Scientist: The target is a gamma-butyrobetaine hydroxylase-like N-terminal domain-containing protein from Alteromonadales, possibly just one domain of it.

Target sequence: MALTMISITDAQLHCDSSLVKVCFDDNSNHFISFELLRIYSPMACKVPDGHQQPRLVTDKAFVRVDKMTHLPKGGLTITFDDGHFSGIFEPHYLLKLCQEQDSLWCDYLARFKAAQQWRNNTISAQVLY

Starting minibinder: GRLRRIEGDAENEEAFEAWLGSPHLAQHALVLAWRRVRERREREYREARRLLDRLMERLGLSPEEVERIVRERLGQ

The two are predicted to dock like this:
């Protein structure tokens, strides 16, 4: 299967549900949350120089989408209301996100909880009350 | 492709079924509905209350379980 065989045939912005519905040319349809797209956007996934993993994205449970564009080359771009530009969701990558979103979400929650526990341990003086 | 904006979630059964099909999307829906009920905006409150009640029924969750899920999810 060639990497360029899948394409996006439709993308719907479900504003009140905070979901994007993506349709591919294999007739599959997928819903994916604004939050997951924000967390796993290509630009958000860039690893800073000298680091092992991307910066942790937090506080995006209620993020909105200002603009969504389907590019002539087949990718999708999103600008979120926090000012973040996603970069290009290539069709194969977007399909991967849709298909694996539960496991990706679990990975994110593990990272979030680990960061939260580190913060709680660092400020344990607050719990001495 | 086509880009469309969809409004009026109260009648969006396709989104509702999508939410039920994924643990992540179900938690996403619970967080959204919980926030909207709490903010008590008149029209959005009734729609969000209905959604929250439907989610709790279909997922077998008590109000206390929803509060725990949402607080853990939001880091509160």

How does the binder sit?

Colleague: Its first strand pairs with the target strand around L13, with binder L3 against target A11, M68 and T69. Helix 1 covers target L19 and F31. Helix 2 runs from target S33, D102 and W105 to target F62, which binder V31, L32 and R35 surround together with L74 from helix 4. Binder E14 and R73 form salt bridges with target K21 and E35, respectively. All structures and binding outcomes here are computed from models, not measured.

Scientist: True or false: L32V, in helix 2, changes predicted binding very little.

Colleague: True, so the starting design remains the current lead. The shorter valine leaves target F62 for S18. Binder D9 and A15 pick up contacts with target H14 and F31, perhaps offsetting that loss.

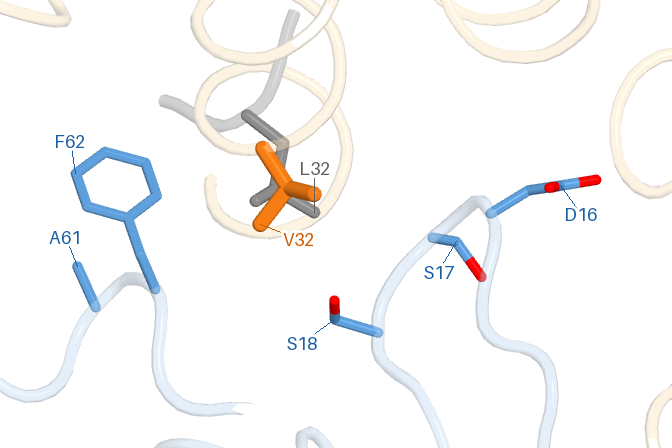
L32V is shown near target S18 and F62, with the old side chain gray, the new one orange and target residues blue. Here and below, any dashes link polar atoms that lie close in one sampled model; some don't hold up in repeat predictions, and the text doesn't count them.

Scientist: After L74V, in helix 4, is the binder expected to attach better?

Colleague: No, about as before, and it isn't kept. Valine no longer reaches target F62, and binder R73 loses target E35 and W105, while binder Q27 gains a hydrogen bond to W105. This leucine seems dispensable here.

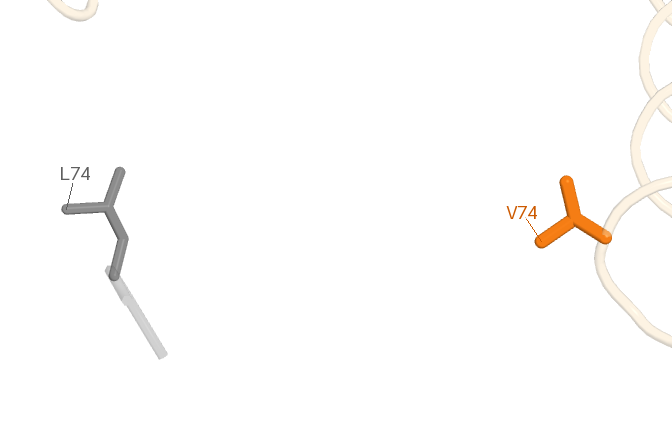
L74V is shown with the old binder laid onto the new pose and no target residue close enough to draw.

Scientist: Is the P23G, R35F mutant, with both substitutions in helix 2, predicted to bind more strongly?

Colleague: No, more weakly, and it has no reliable placement on the target. Binder P23 grazes target D102, and R35 lies against target F62. Glycine may loosen the helix, or the rigid phenyl ring may fit poorly, but the two effects can't be separated.

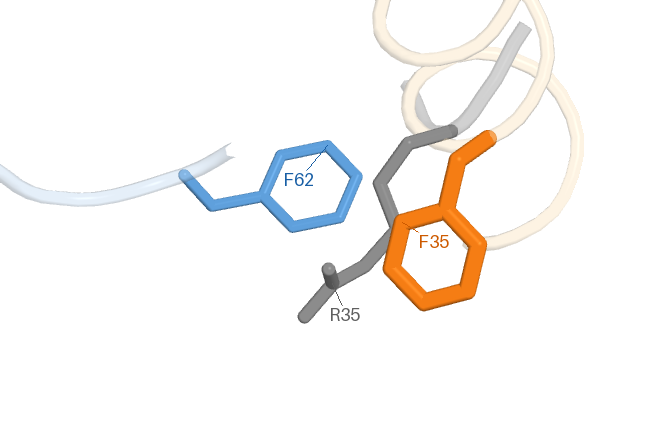
R35F is shown beside target F62, with the mutant laid onto the earlier design's pose.

Scientist: Say whether combining L3G, R36K and R73W raises predicted binding.

Colleague: It doesn't; it lowers it, and the pose is uncertain. Glycine removes the strand's hydrophobic side chain beside target A11 and M68. Lysine replaces a helix 2 arginine that bonds to the backbone of target D16, and tryptophan cannot form a salt bridge with target E35. Any of these could contribute.

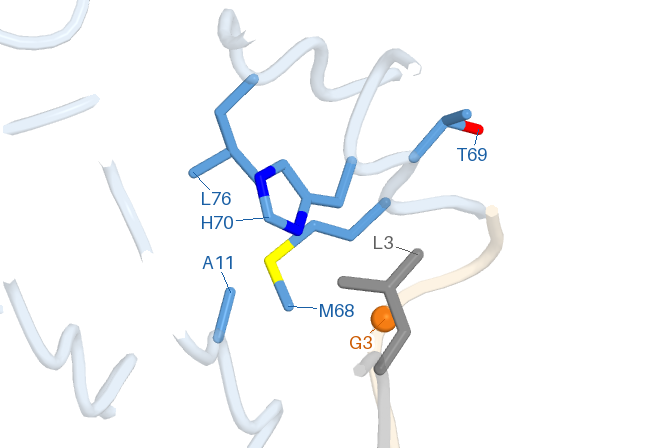
L3G is shown with target A11, M68, T69, H70 and L76.

Scientist: Does modelled binding get worse or better with R73Y, in helix 4?

Colleague: Better, most likely, and this mutant becomes the current lead. Tyrosine trades the salt bridge for a hydrogen bond to target E35, and its ring rests against target E35, A61 and W105. Keeping a polar partner while covering more surface may explain the gain. Binder H28 also shifts from target S17, S18 and S33 to the backbone of A61.

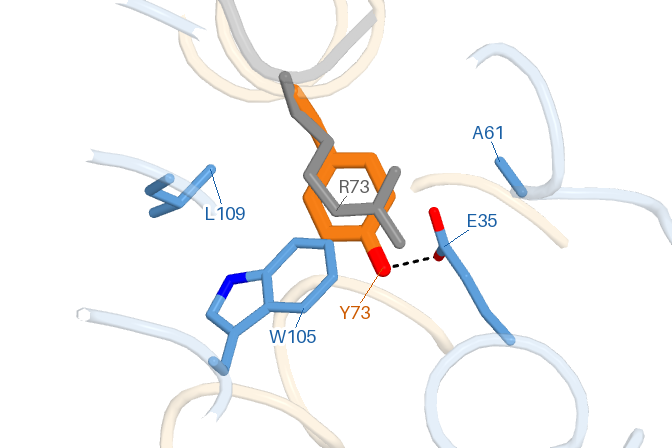
R73Y is shown with target E35, A61, W105 and L109.

Scientist: Do E14L and L25W together make the binder stickier in the model?

Colleague: No, far less sticky, with no dependable pose. Leucine in helix 1 cannot keep the salt bridge to target K21. Binder L25, in helix 2, nestles among target L19, F31, S33 and Q101, where tryptophan may be too bulky. Neither substitution is isolated.

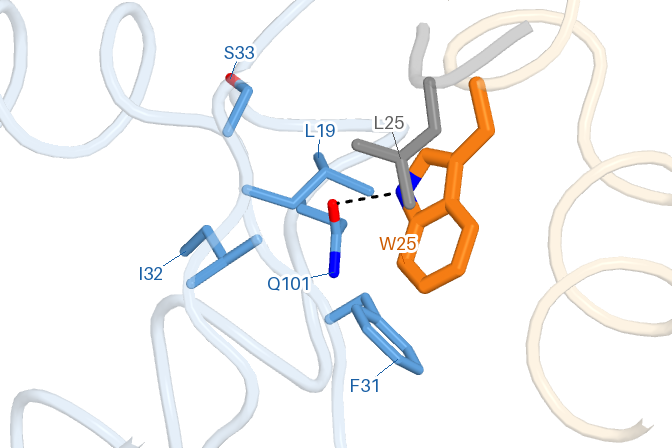
L25W is shown among target L19, F31, I32, S33 and Q101.

Scientist: True or false: L3I with W19R leaves predicted binding nearly unchanged.

Colleague: False; it improves, and both join the current lead. Isoleucine, whose branched shape suits strands, keeps target A11 and M68 and adds T69 and H70. In helix 1, arginine gives up tryptophan's contact with target L19 but hydrogen-bonds to the backbone of target S17. Either could be responsible.

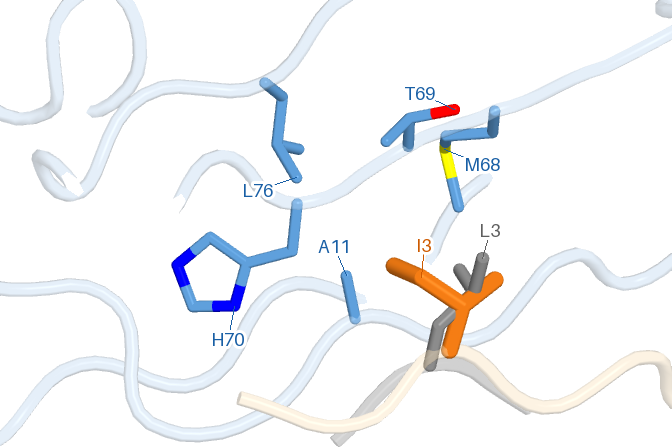
L3I is shown with target A11, M68, T69, H70 and L76.

Scientist: After R19V and S22I, is the binder expected to attach better?

Colleague: No, less well. Valine loses the bond to target S17 and only brushes target L19. In the loop after helix 1, isoleucine leans on target Q101 instead of bonding to D102 as serine does. Binder H24 also loses its bond to target S33. The lost polar contacts may add up.

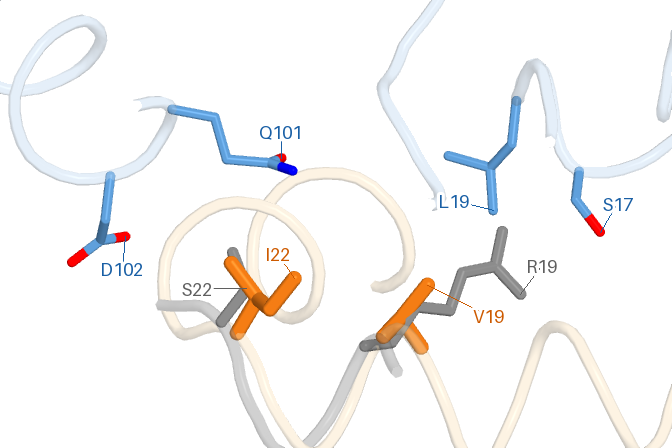
S22I and R19V are shown with target S17, L19, Q101 and D102.

Scientist: Is the G1N, H24E mutant predicted to bind more strongly?

Colleague: No, far more weakly, and the model cannot place it with confidence. Binder G1, at the chain's tip, hardly meets target H70. Binder H24, early in helix 2, bonds to target S33 and D102 and lies against Q101 and W105. A negative charge near D102 is the likelier culprit, though that is an inference from a paired change.

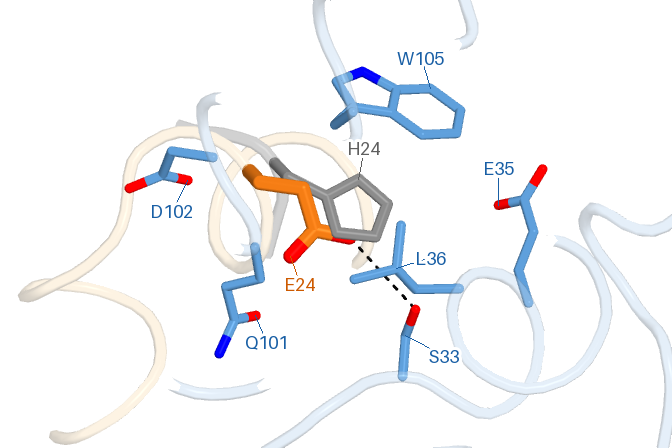
H24E is shown with target S33, E35, L36, Q101, D102 and W105.

Scientist: Say whether E14D, in helix 1, raises predicted binding.

Colleague: It doesn't; binding is flat, and the current lead keeps glutamate. The shorter aspartate still touches target F31 but loses the salt bridge to target K21, so that bridge seems nonessential.

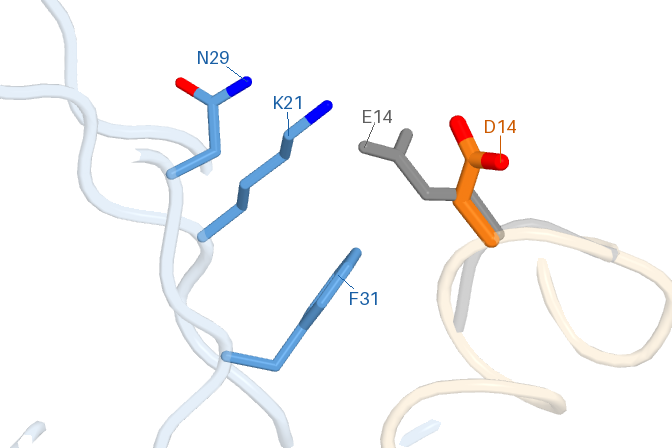
E14D is shown with target K21, N29 and F31.

Scientist: Does modelled binding get worse or better with R2M, A15L and S22N?

Colleague: Better, most likely, and all three enter the current lead. In helix 1, alanine touches only target F31, whereas leucine also reaches target H14, S17 and L19. Methionine, just before the strand, keeps the backbone bond to target A11, while asparagine gives up the bond to target D102. Leucine filling a partly hydrophobic patch is a plausible cause, but it isn't isolated.

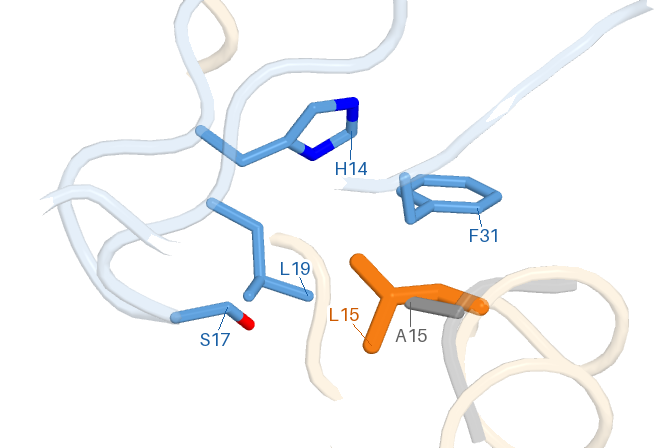
A15L is shown with target H14, S17, L19 and F31.

Scientist: On this lead, does L32V make the binder stickier in the model?

Colleague: No, far less sticky. Valine only skims target F62 and its surroundings. Farther away, binder M2 loses its backbone bond to target A11, and binder L15 loses target H14. Leaving F62 is harmless in the starting design, so the cost here may come from a wider shift that this background tolerates poorly.

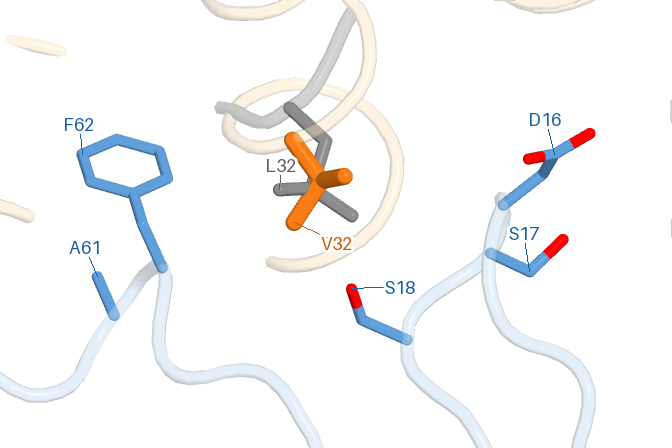
L32V is shown with target D16, S17, S18, A61 and F62.

Scientist: True or false: combining R5V, R19Y and L32V changes predicted binding very little.

Colleague: False; it deteriorates sharply. The strand's new valine moves from target C15 to L13, and tyrosine still bonds to target S17. Binder V32 exchanges target F62 for S18, and binder L15 loses target H14 and S17. L32V alone does similar damage, so this says little about the other substitutions.

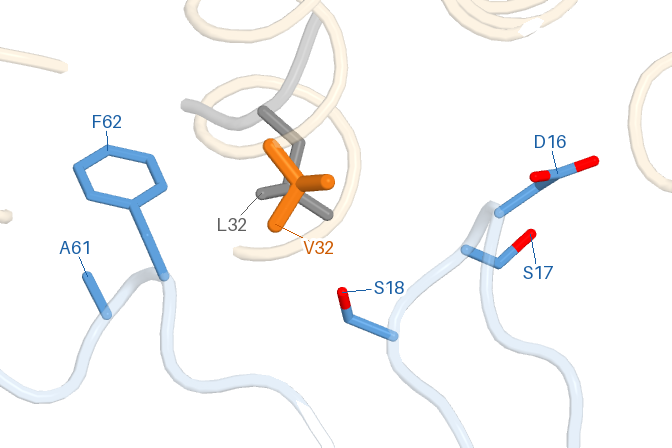
L32V is shown near target S18 and F62, along with D16, S17 and A61.

Scientist: After N22S with L32V, is the binder expected to attach better?

Colleague: No, less well. Serine restores the hydrogen bond to target D102, but valine makes only glancing contact with target F62, and binder M2 and R4 lose their backbone bonds to target A11. The drop is smaller than with L32V alone, so serine may cushion it.

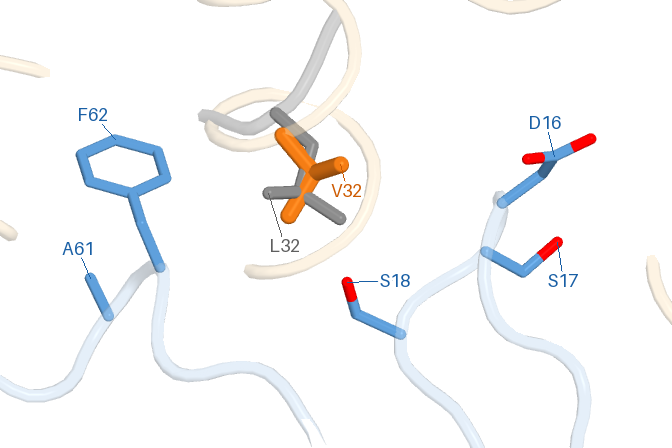
L32V is shown beside target F62, A61 and the D16 to S18 stretch.

Scientist: Is the R19Y, Y73R mutant predicted to bind more strongly?

Colleague: No, more weakly. Binder Y19 keeps contact with target L19 but lacks arginine's bond to the backbone of target S17. Binder R73 regains the salt bridge to target E35 and still meets W105, but gives up A61. This pair alone can't tell us which loss matters.

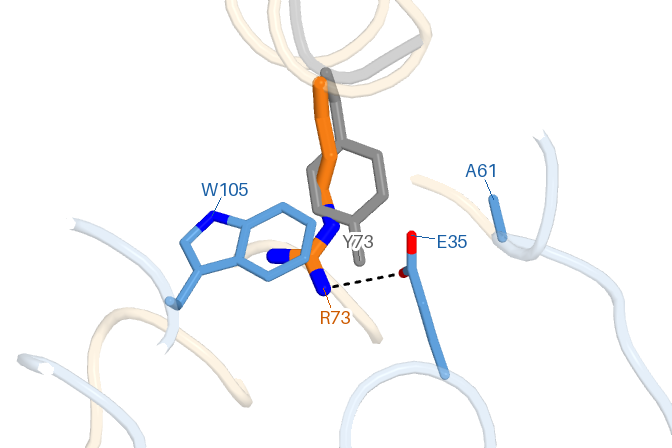
Y73R is shown with target E35, A61 and W105.

Scientist: Say whether Y73R by itself raises predicted binding.

Colleague: It doesn't; it lowers it, so tyrosine stays. The salt bridge to target E35 apparently fails to repay the ring's broader contact in this background, and binder R19 also slips off target L19. This substitution could account for the previous mutant's decline.

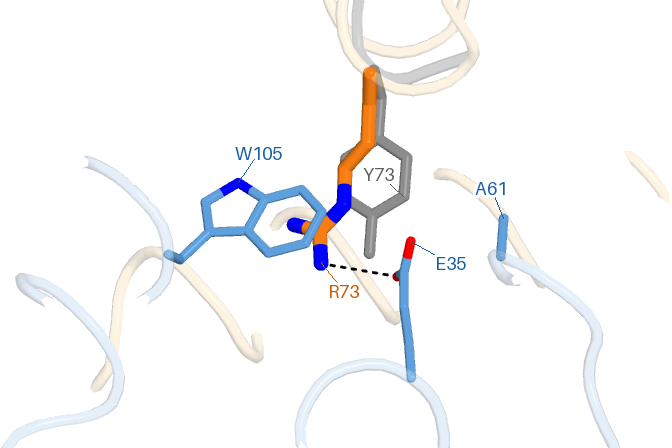
Y73R is shown on its own beside target E35, A61 and W105.

Scientist: Does modelled binding get worse or better with G8Y and E14Q?

Colleague: Much worse, most likely. Tyrosine, in the loop after the strand, presses against target D16. Glutamine reduces the salt bridge with target K21 to a hydrogen bond and leaves target F31. Binder M2 and R4 also lose their backbone bonds to target A11. Since E14D tolerates losing the bridge, the cause may instead be the lost charge, the lost F31 contact or a loop that needs glycine's flexibility.

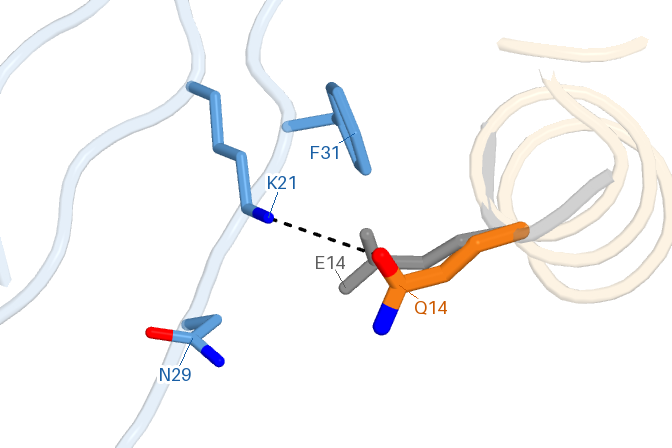
E14Q is shown with target K21, N29 and F31.

Scientist: Do R43P and Y73R together make the binder stickier in the model?

Colleague: Yes, far stickier, and this mutant becomes the current lead. Binder R73 bridges to target E35 and lies against W105, just as it does when Y73R alone lowers predicted binding, so proline makes the difference. Yet position 43, in helix 3, has no steady target contact before or after. Binder H24 gains contact with target S33, and binder R19 rearranges its bond to target S17, but such small shifts don't explain the gain. Proline may bend the helix and reseat the binder.

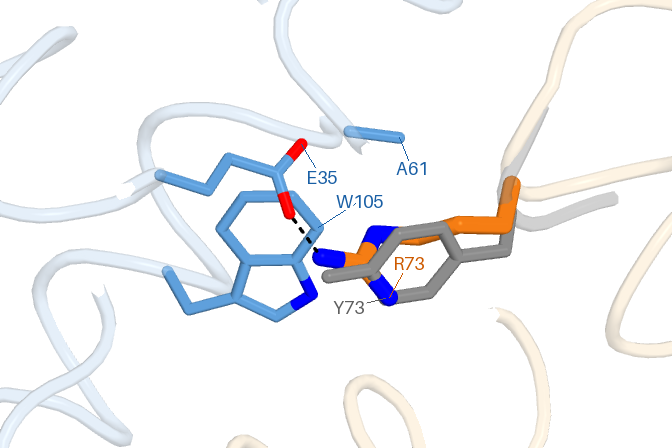
Y73R, from the mutant that also carries R43P, is shown with target E35, A61 and W105.

Scientist: Which design comes out best overall?

Colleague: That last mutant, which has a confidently modelled interface and is predicted to bind far better than the start. It carries R2M, L3I, A15L, W19R, S22N and R43P, with arginine back at position 73.

Final sequence: GMIRRIEGDAENEELFEARLGNPHLAQHALVLAWRRVRERREPEYREARRLLDRLMERLGLSPEEVERIVRERLGQ

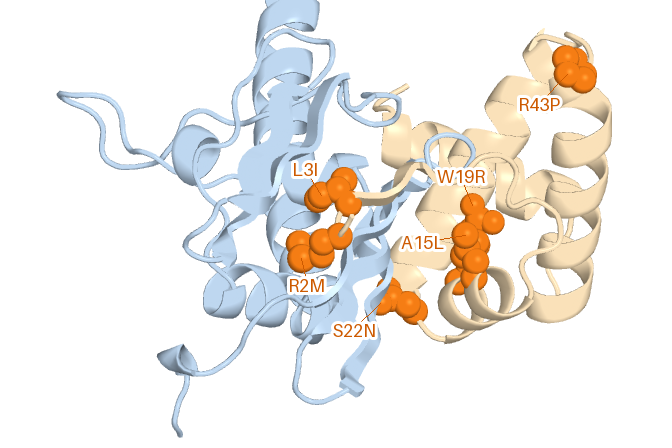
The whole final complex is shown with the target pale blue, the binder pale orange and side chains that differ from the start as orange spheres.

Scientist: What does this target want from a binder?

Colleague: The predictions favor a strand paired with target A11 and L13, with a hydrophobic residue at binder position 3 against target M68 and H70. They favor binder L15 and L25 over the patch around target F31, and a hydrogen-bond donor such as binder R19 for target S17. Binder H24 sits among target S33, D102 and W105, and position 32 is best left as a leucine that reaches target F62. Position 73 suits a large side chain that can bond to target E35 and lie on W105: tyrosine beats arginine without P43, but arginine with P43 does best.

The predictions argue against valine at binder position 32 in the later backgrounds. More tentatively, because these changes come in combinations, they disfavor glycine at 3 or 23, bulk at 8 or 25, an acid at 24, and removing the acid at 14.